The surface covered by the binder was a largely helical patch of a NIPSNAP family containing protein, bordered by loops and strands. The binder was a nanobody, which reached this patch with its three binding loops, CDR1, CDR2 and CDR3.

Target sequence: MRVFQLRTYTLKTPEAAAQYAEIWYAHITSLKAFHIQTHGVFQPLAHERQVIALVSYPENADVPALGAAYMSSDAFRADMAGFDIAMIEKVEETLLGALPASPLQ

Starting nanobody: QVQLVESGGGLVQAGGSLRLSCAASGSTSNIYLMGWYRQAPGKQRDFLAVITFVGSTNYADSVKGRFTISRDNAKNTAYLQMNSLKVEDTAVYYCAAKSLSPDRPDYWGQGTQVTVSS

The two are predicted to dock like this:
């Protein structure tokens, strides 16, 4: 069973959030090389400064280690090129197991 | 520009502990990774540990369970706690940082000697 994670990025401005949302076109592809699947990328309708991503990891993944390996990669750096990382105010992460009723498994 | 200064190296007996510090100064706002490497005489520089700007960590198998990387965002400082030290841990230890700044992506410290005696 894959392990899911809800990732909530809070950006300092709506413009930075829009810019970061565009980066996710590249992140979806670059994450695949690390066997991290993206199931959705969202903007909360009531919060213009946030980007939310739902991802999943292989069932045996050391999630912190795999995330650090991805962020250490040339692909991650290329995805983030030109983005001011200081505009990321907060990243919230919640690990999730799929319930039997879930369409995502 | 970013400057990295390591401290906390020295001589320690096998089985002992040592804590290394790496203080980053200068244009630090776009540093997204900090890590530790080591190089013994005549060997390649080996990866030890990395910590991301969100706090995720990864370790080399050779030090997992014995070494712990951490960071203090307010001080722009990364730490390497080294426990259960072995003679084979003797090396020069280097701090490294990666930045998203287009003019200088990688920074290295000058290194600090760690010597583990039997």
């Amino acid at each position: 069973m894959r392990v899911f994670q809800l990732r909530t990025y809070t950006l300092k401005t709506p413009e930075a959030a829009a810019q970061y949302a565009e980066i996710w076109y590249a992140h979806i592809t670059s994450l695949k090389a690390f066997h991290i699947q993206t199931h959705g990328v969202f903007q909360p309708l009531a919060h213009e400064r946030q980007v939310i991503a739902l991802v999943s990891y292989p069932e045996n993944a050391d999630v912190p280690a795999l995330g650090a390996a991805y962020m250490s990669s040339d692909a991650f750096r290329a995805d983030m090129a030109g983005f001011d990382i200081a505009m990321i105010e907060k990243v919230e992460e919640t690990l999730l197991g799929a319930l039997p009723a879930s369409p995502l498994q | 520009q970013v400057q990295l200064v390591e401290s906390g190296g020295g001589l320690v007996q096998a089985g002992g502990s040592l804590r290394l510090s790496c203080a980053a100064s200068g244009s630090t706002s776009n540093i997204y990774l900090m890590g530790w490497y080591r190089q013994a005489p005549g060997k390649q520089r080996d990866f030890l540990a990395v910590i991301t700007f969100v706090g995720s960590t990864n370790y080399a198998d050779s030090v997992k369970g014995r070494f712990t990387i951490s960071r203090d965002n307010a001080k722009n400082t990364a730490y390497l706690q080294m426990n259960s030290l072995k003679v084979e841990d003797t090396a020069v230890y280097y701090c490294a940082a990666k930045s998203l700044s287009p003019d200088r992506p990688d920074y290295w410290g000058q290194g600090t000697q760690v010597t583990v005696s039997s």

All structures and binding outcomes here were predicted by computer, and none was measured. Residues are numbered sequentially along each chain, without an antibody numbering scheme. Each variant was made from, and compared with, the current lead, meaning the best design so far.

## Variant 1: Y32F/S99L

Y32F/S99L was predicted, relative to the starting design, to be highly detrimental to binding. In CDR1, Tyr32 had rested against target Phe76, while in CDR3 the backbone of Ser99 had hydrogen-bonded to target Arg77. Both edits removed a hydroxyl and made the surface greasier. The variant could not be placed reliably on the target, so neither edit could be singled out.

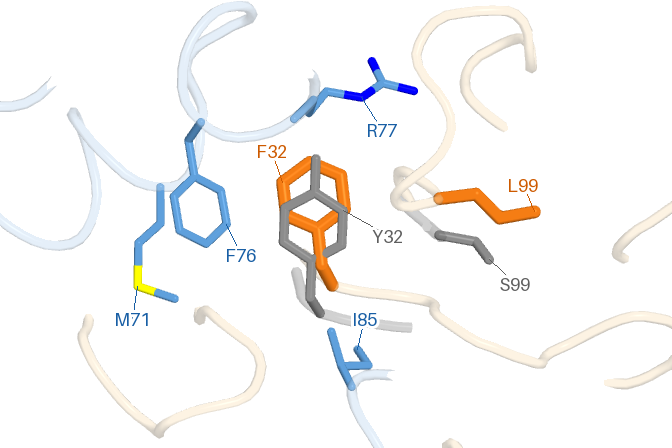
Y32F/S99L near target Met71, Phe76, Arg77 and Ile85, with old side chains gray, new ones orange and target residues blue. The close-ups each come from a single predicted structure, whose polar contacts are dashed; a bond that most other predictions lack is treated as absent in the text.

## Variant 2: V54T/S56A

The model suggested that V54T/S56A enhanced recognition of the target. Both positions lie in CDR2, and both kept their partners: Thr54 touched target Val91 as valine had, and Ala56 touched target Pro64 as serine had. Threonine preserves valine's branched shape, and alanine may suit a nonpolar proline ring better than serine does, though the contacts alone did not explain the gain. This variant became the current lead.

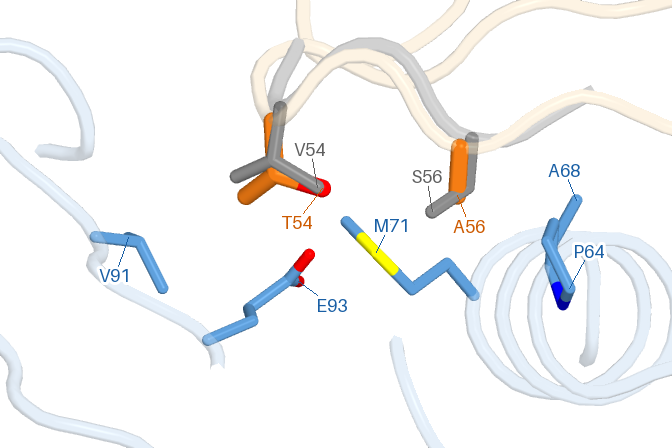
V54T/S56A near target Pro64, Ala68, Met71 and Val91.

## Variant 3: L100W/P102Q

With L100W/P102Q, predicted affinity fell sharply, and no dependable binding pose emerged. Leu100 in CDR3 had nestled against target Met80 and Ile85, a hydrophobic spot that tryptophan may have overfilled. Pro102 had no lasting contact, but proline restricts the backbone, so replacing it could have loosened the loop.

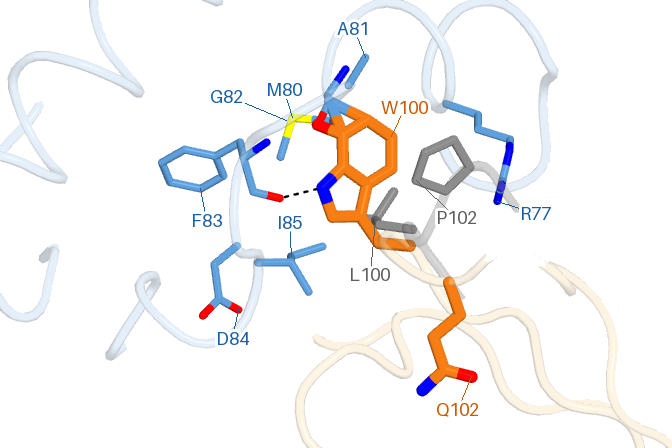
L100W/P102Q near target Arg77, Met80, Phe83 and Ile85.

## Variant 4: S29L/L33R

Predicted affinity following S29L/L33R turned out far lower. In CDR1, Ser29 had only grazed target Ile85 and Ala86, whereas Leu33 had leaned on target Met71 and Ser72. A long, charged arginine plausibly fitted poorly against that uncharged stretch of helix, but the variant's position was too uncertain to show this.

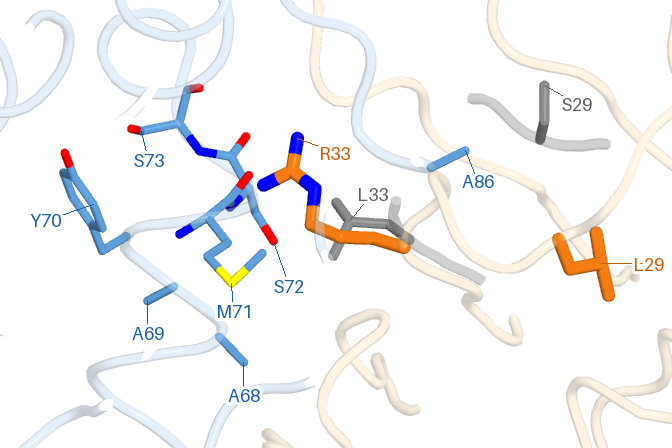
S29L/L33R laid onto the current lead's pose, near target Met71, Ser72 and Ala86.

## Variant 5: F53V/P102E

The predicted effect of F53V/P102E was much weaker binding. Phe53 in CDR2 had spanned target Met71, Ile85 and Ile88, a hydrophobic cluster that the smaller valine would struggle to cover. CDR3 also lost its proline again, and with no trustworthy pose the two effects could not be separated.

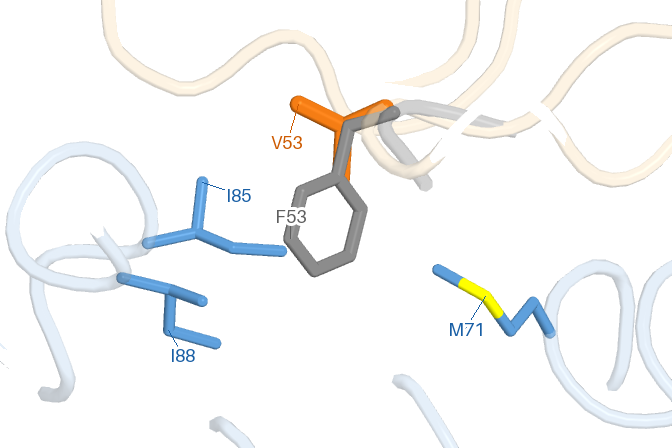
F53V near target Met71, Ile85 and Ile88.

## Variant 6: V50D/P102I

V50D/P102I was predicted to be very harmful to binding, and gave no convincing complex. Val50 in CDR2 had lightly brushed target Ala68 and Ser72. Neither offers a countercharge to aspartate, which is costly to shield from water. Replacing Pro102 may also have contributed.

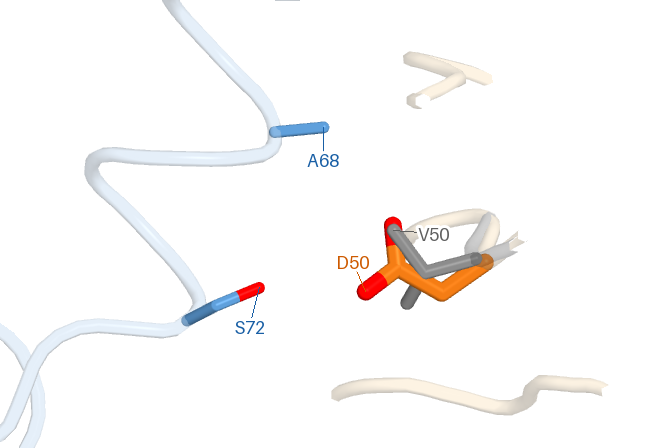
V50D laid onto the current lead's pose, near target Ala68 and Ser72.

## Variant 7: S29N/V50K

The model suggested that S29N/V50K severely hindered recognition, again leaving the pose unresolved. Binder position 29 had been peripheral, while position 50 now brought a positive charge toward target Ala68 and Ser72. Both charges had fared badly there, hinting at a preference for a neutral residue, although each came with a second edit.

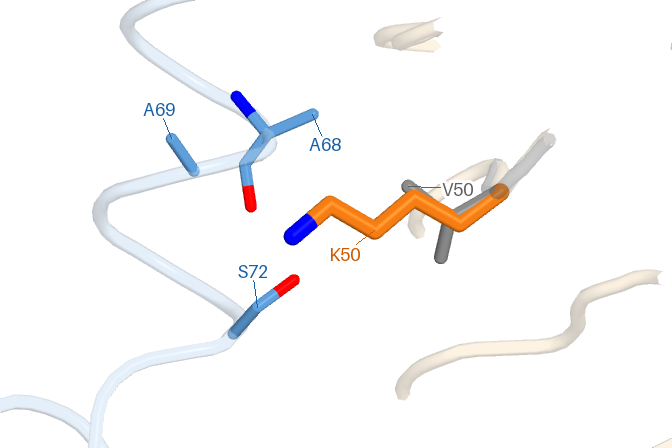
V50K laid onto the current lead's pose, near target Ala68, Ala69 and Ser72.

## Variant 8: S29N/S101I

With S29N/S101I, modelled affinity fell. Asn29 merely skimmed target Asp84, Ile85 and Ala86. The backbone of Ile101 hydrogen-bonded to target Arg77, which Ser101 had only grazed in the current lead. Elsewhere, binder Leu33 and Phe53 lost target Met71 and Tyr32 lost target Ile85, perhaps outweighing new packing by CDR2. Because S29N was compatible with a defined pose here, V50K looked the likelier cause of the previous collapse.

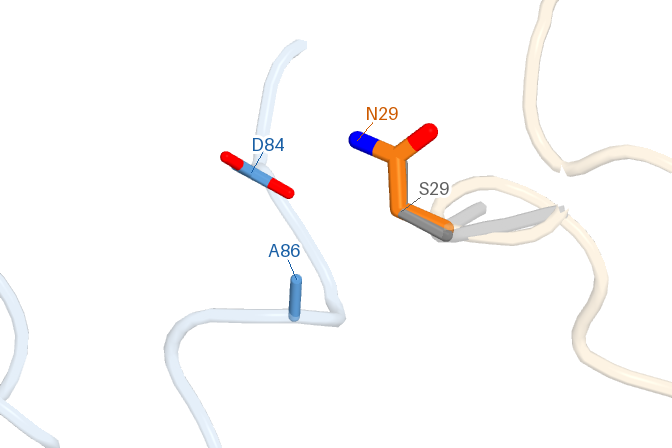
S29N near target Asp84 and Ala86.

## Variant 9: Y32F/L33N/P102D

Computed affinity following Y32F/L33N/P102D turned out much lower, with no credible pose. Binder Tyr32 had lain against target Phe76 and Ile85, and Leu33 against target Met71 and Ser72. Asparagine made the latter position polar, probably a poor match for methionine. Every variant replacing Pro102 had now lost its pose, though always alongside edits closer to the target.

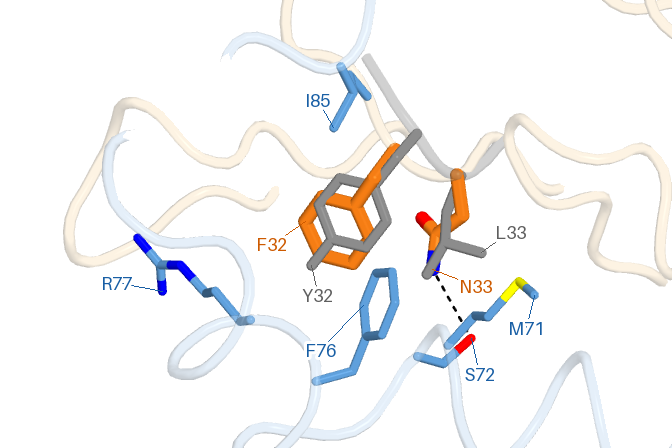
Y32F/L33N near target Met71, Ser72, Phe76 and Ile85.

## Variant 10: T57Y/S101D

The predicted effect of T57Y/S101D was stronger binding. In CDR2, Tyr57 kept threonine's backbone-to-backbone hydrogen bond with target Ala65 and added packing on target Pro64, a favorable kind of partner for an aromatic ring. Binder Ala56 traded Pro64 for target Gly67 and Ala68, and Thr54 gained target Met71, while CDR1 gave up some packing.

Asp101 hydrogen-bonded to target Arg77 through its backbone. Isoleucine had done the same, so that bond alone was unlikely to explain the gain, although a negative charge may have helped near arginine. Both edits were carried forward.

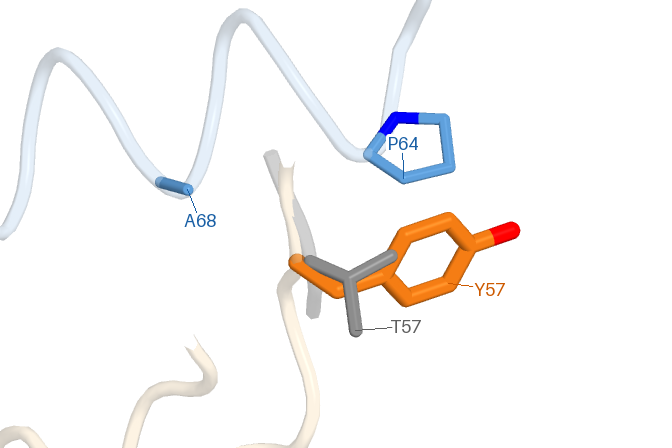
T57Y near target Pro64 and Ala68.

## Variant 11: N30D/Y32L/K98Q

N30D/Y32L/K98Q was predicted to be beneficial for binding, relative to the current lead. Lys98 in CDR3 had placed a positive charge close to target Arg77, and Gln98 replaced that repulsion with a hydrogen bond. In CDR1, Leu32 kept tyrosine's contact with target Phe76 and also settled against Arg77.

There were losses too. Asp30 gave up asparagine's hydrogen bond to the backbone of target Ile85, binder Asp101 lost its bond to Arg77, and Phe53 left target Met71. Relief of the charge clash was a plausible source of the net gain, but no variant isolated it. All three edits entered the current lead.

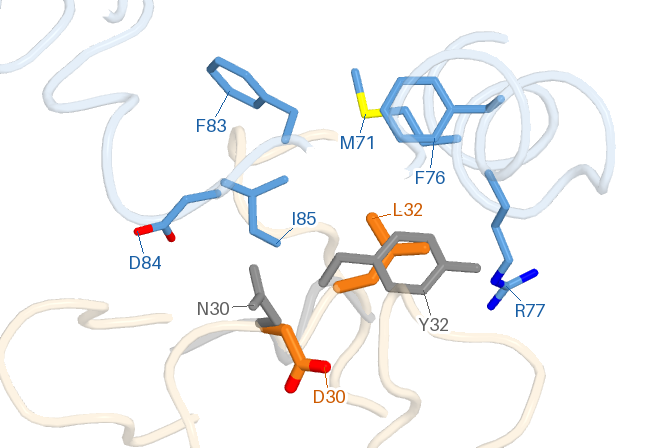
N30D/Y32L near target Phe76, Arg77, Asp84 and Ile85.

## Variant 12: S99R/R104K

The model suggested that S99R/R104K hindered recognition. Ser99 had by now only a glancing contact with target Arg77. Arg99 made a backbone hydrogen bond to it, and binder Pro102 also packed against it, while position 104 had no stable contact as either residue. These additions did not account for the decline, though returning positive charge to this part of CDR3 may have been unfavorable.

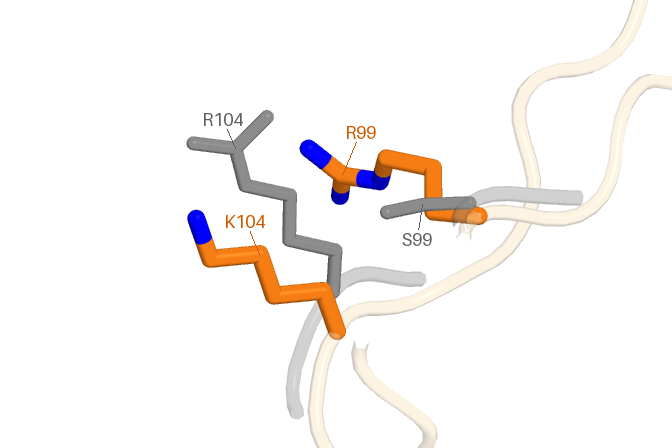
S99R/R104K, with no target residue close enough to be drawn.

## Variant 13: L32W/F53M

With L32W/F53M, expected affinity dropped steeply, and the binder found no reliable placement. Leu32 had fitted against target Phe76 and Arg77, and Phe53 against target Phe76, Ile85 and Ile88. Tryptophan added bulk, while methionine exchanged a flat ring for a flexible chain. All these side chains are hydrophobic, which suggested that shape mattered around target Phe76.

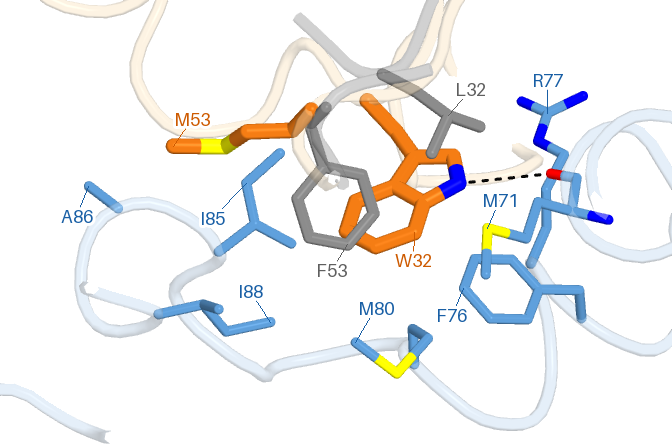
L32W/F53M near target Phe76, Arg77, Ile85 and Ile88.

## Variant 14: A56L/N58V

Predicted affinity following A56L/N58V turned out far lower. Ala56 had sat against target Gly67 and Ala68, whereas Leu56 touched Gly67 and Met71. Val58 packed on target Ala65 as asparagine had. Binder Tyr57, between the edits, lost its backbone hydrogen bond to Ala65, so the larger leucine may have wedged CDR2 away from the helix. Binder Leu32 also lost target Arg77, although Gln98 and Pro102 gained packing there.

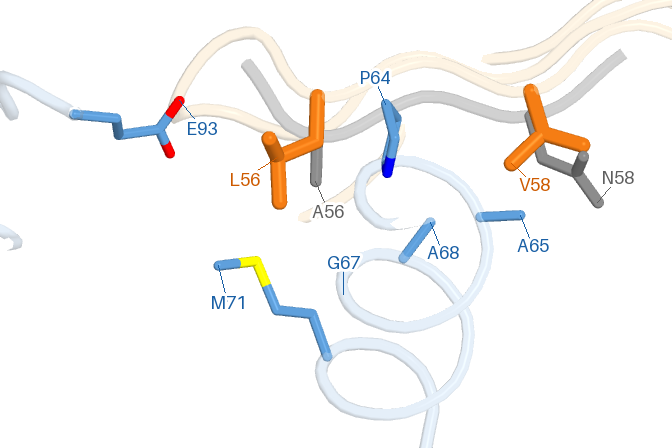
A56L/N58V near target Pro64, Ala65, Gly67, Ala68 and Met71.

## Variant 15: R104K/P105Y

The predicted effect of R104K/P105Y was weaker binding. Neither CDR3 position held a persistent contact before or after, so the interface offered no explanation. Losing Pro105 might have altered the loop's shape, and R104K, present in both this variant and variant 12, might have carried its own cost.

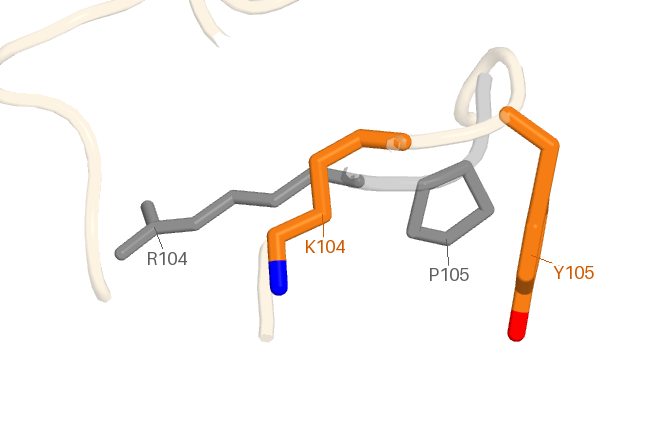
R104K/P105Y, with no target residue near enough to be shown.

## Variant 16: D30H/L32I

D30H/L32I was predicted to be strongly detrimental to binding. Asp30 had grazed target Ile85, and His30 only brushed Phe83, Asp84 and Ile85 in the same part of the target. Ile32 lost leucine's packing on target Phe76 and Arg77, and binder Gln98 lost its hydrogen bond to Arg77. Isoleucine matches leucine in size but branches nearer the backbone, which may have spoiled the fit.

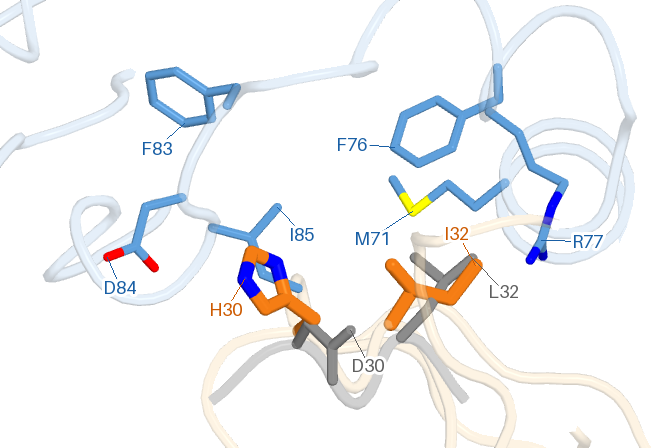
D30H/L32I near target Phe76, Arg77, Phe83, Asp84 and Ile85.

## The final design and its target

The best design overall was variant 11, carrying N30D/Y32L/V54T/S56A/T57Y/K98Q/S101D. It was predicted to bind far better than the starting nanobody, with a confidently modelled interface.

Final nanobody: QVQLVESGGGLVQAGGSLRLSCAASGSTSDILLMGWYRQAPGKQRDFLAVITFTGAYNYADSVKGRFTISRDNAKNTAYLQMNSLKVEDTAVYYCAAQSLDPDRPDYWGQGTQVTVSS

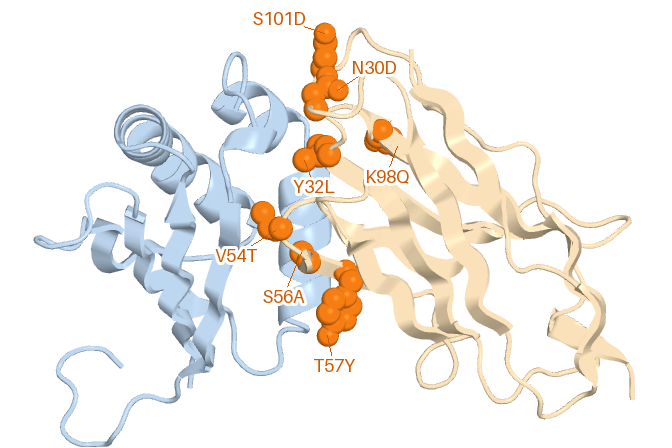
The whole final complex, with the target pale blue, the binder pale orange and side chains that differ from the start as orange spheres.

The predictions favored a CDR2 lying close along the target helix. That meant a small residue at binder position 56 against target Gly67 and Ala68, and an aromatic at 57 against target Pro64, with its backbone bonded to target Ala65. Binder Thr52 covered target Ala68 and Met71, Thr54 covered Met71 and Val91, and Asn58 met Ala65. Framework Lys64 added a salt bridge to target Asp62.

They also favored well-fitted hydrophobic side chains: binder Phe53 against target Phe76, Ile85 and Ile88, Leu32 against Phe76 and Arg77, Leu33 against Ser72, and Leu100 against Arg77 and Met80. Facing target Arg77, they preferred a neutral hydrogen-bonding partner such as Gln98.

Because edits always came in groups, the warnings are inferences. The predictions argued against positive charge near target Arg77, either charge at binder position 50, polar residues at 33, extra bulk at 56 or 100, reshaping Leu32 or Phe53, and replacing the CDR3 prolines.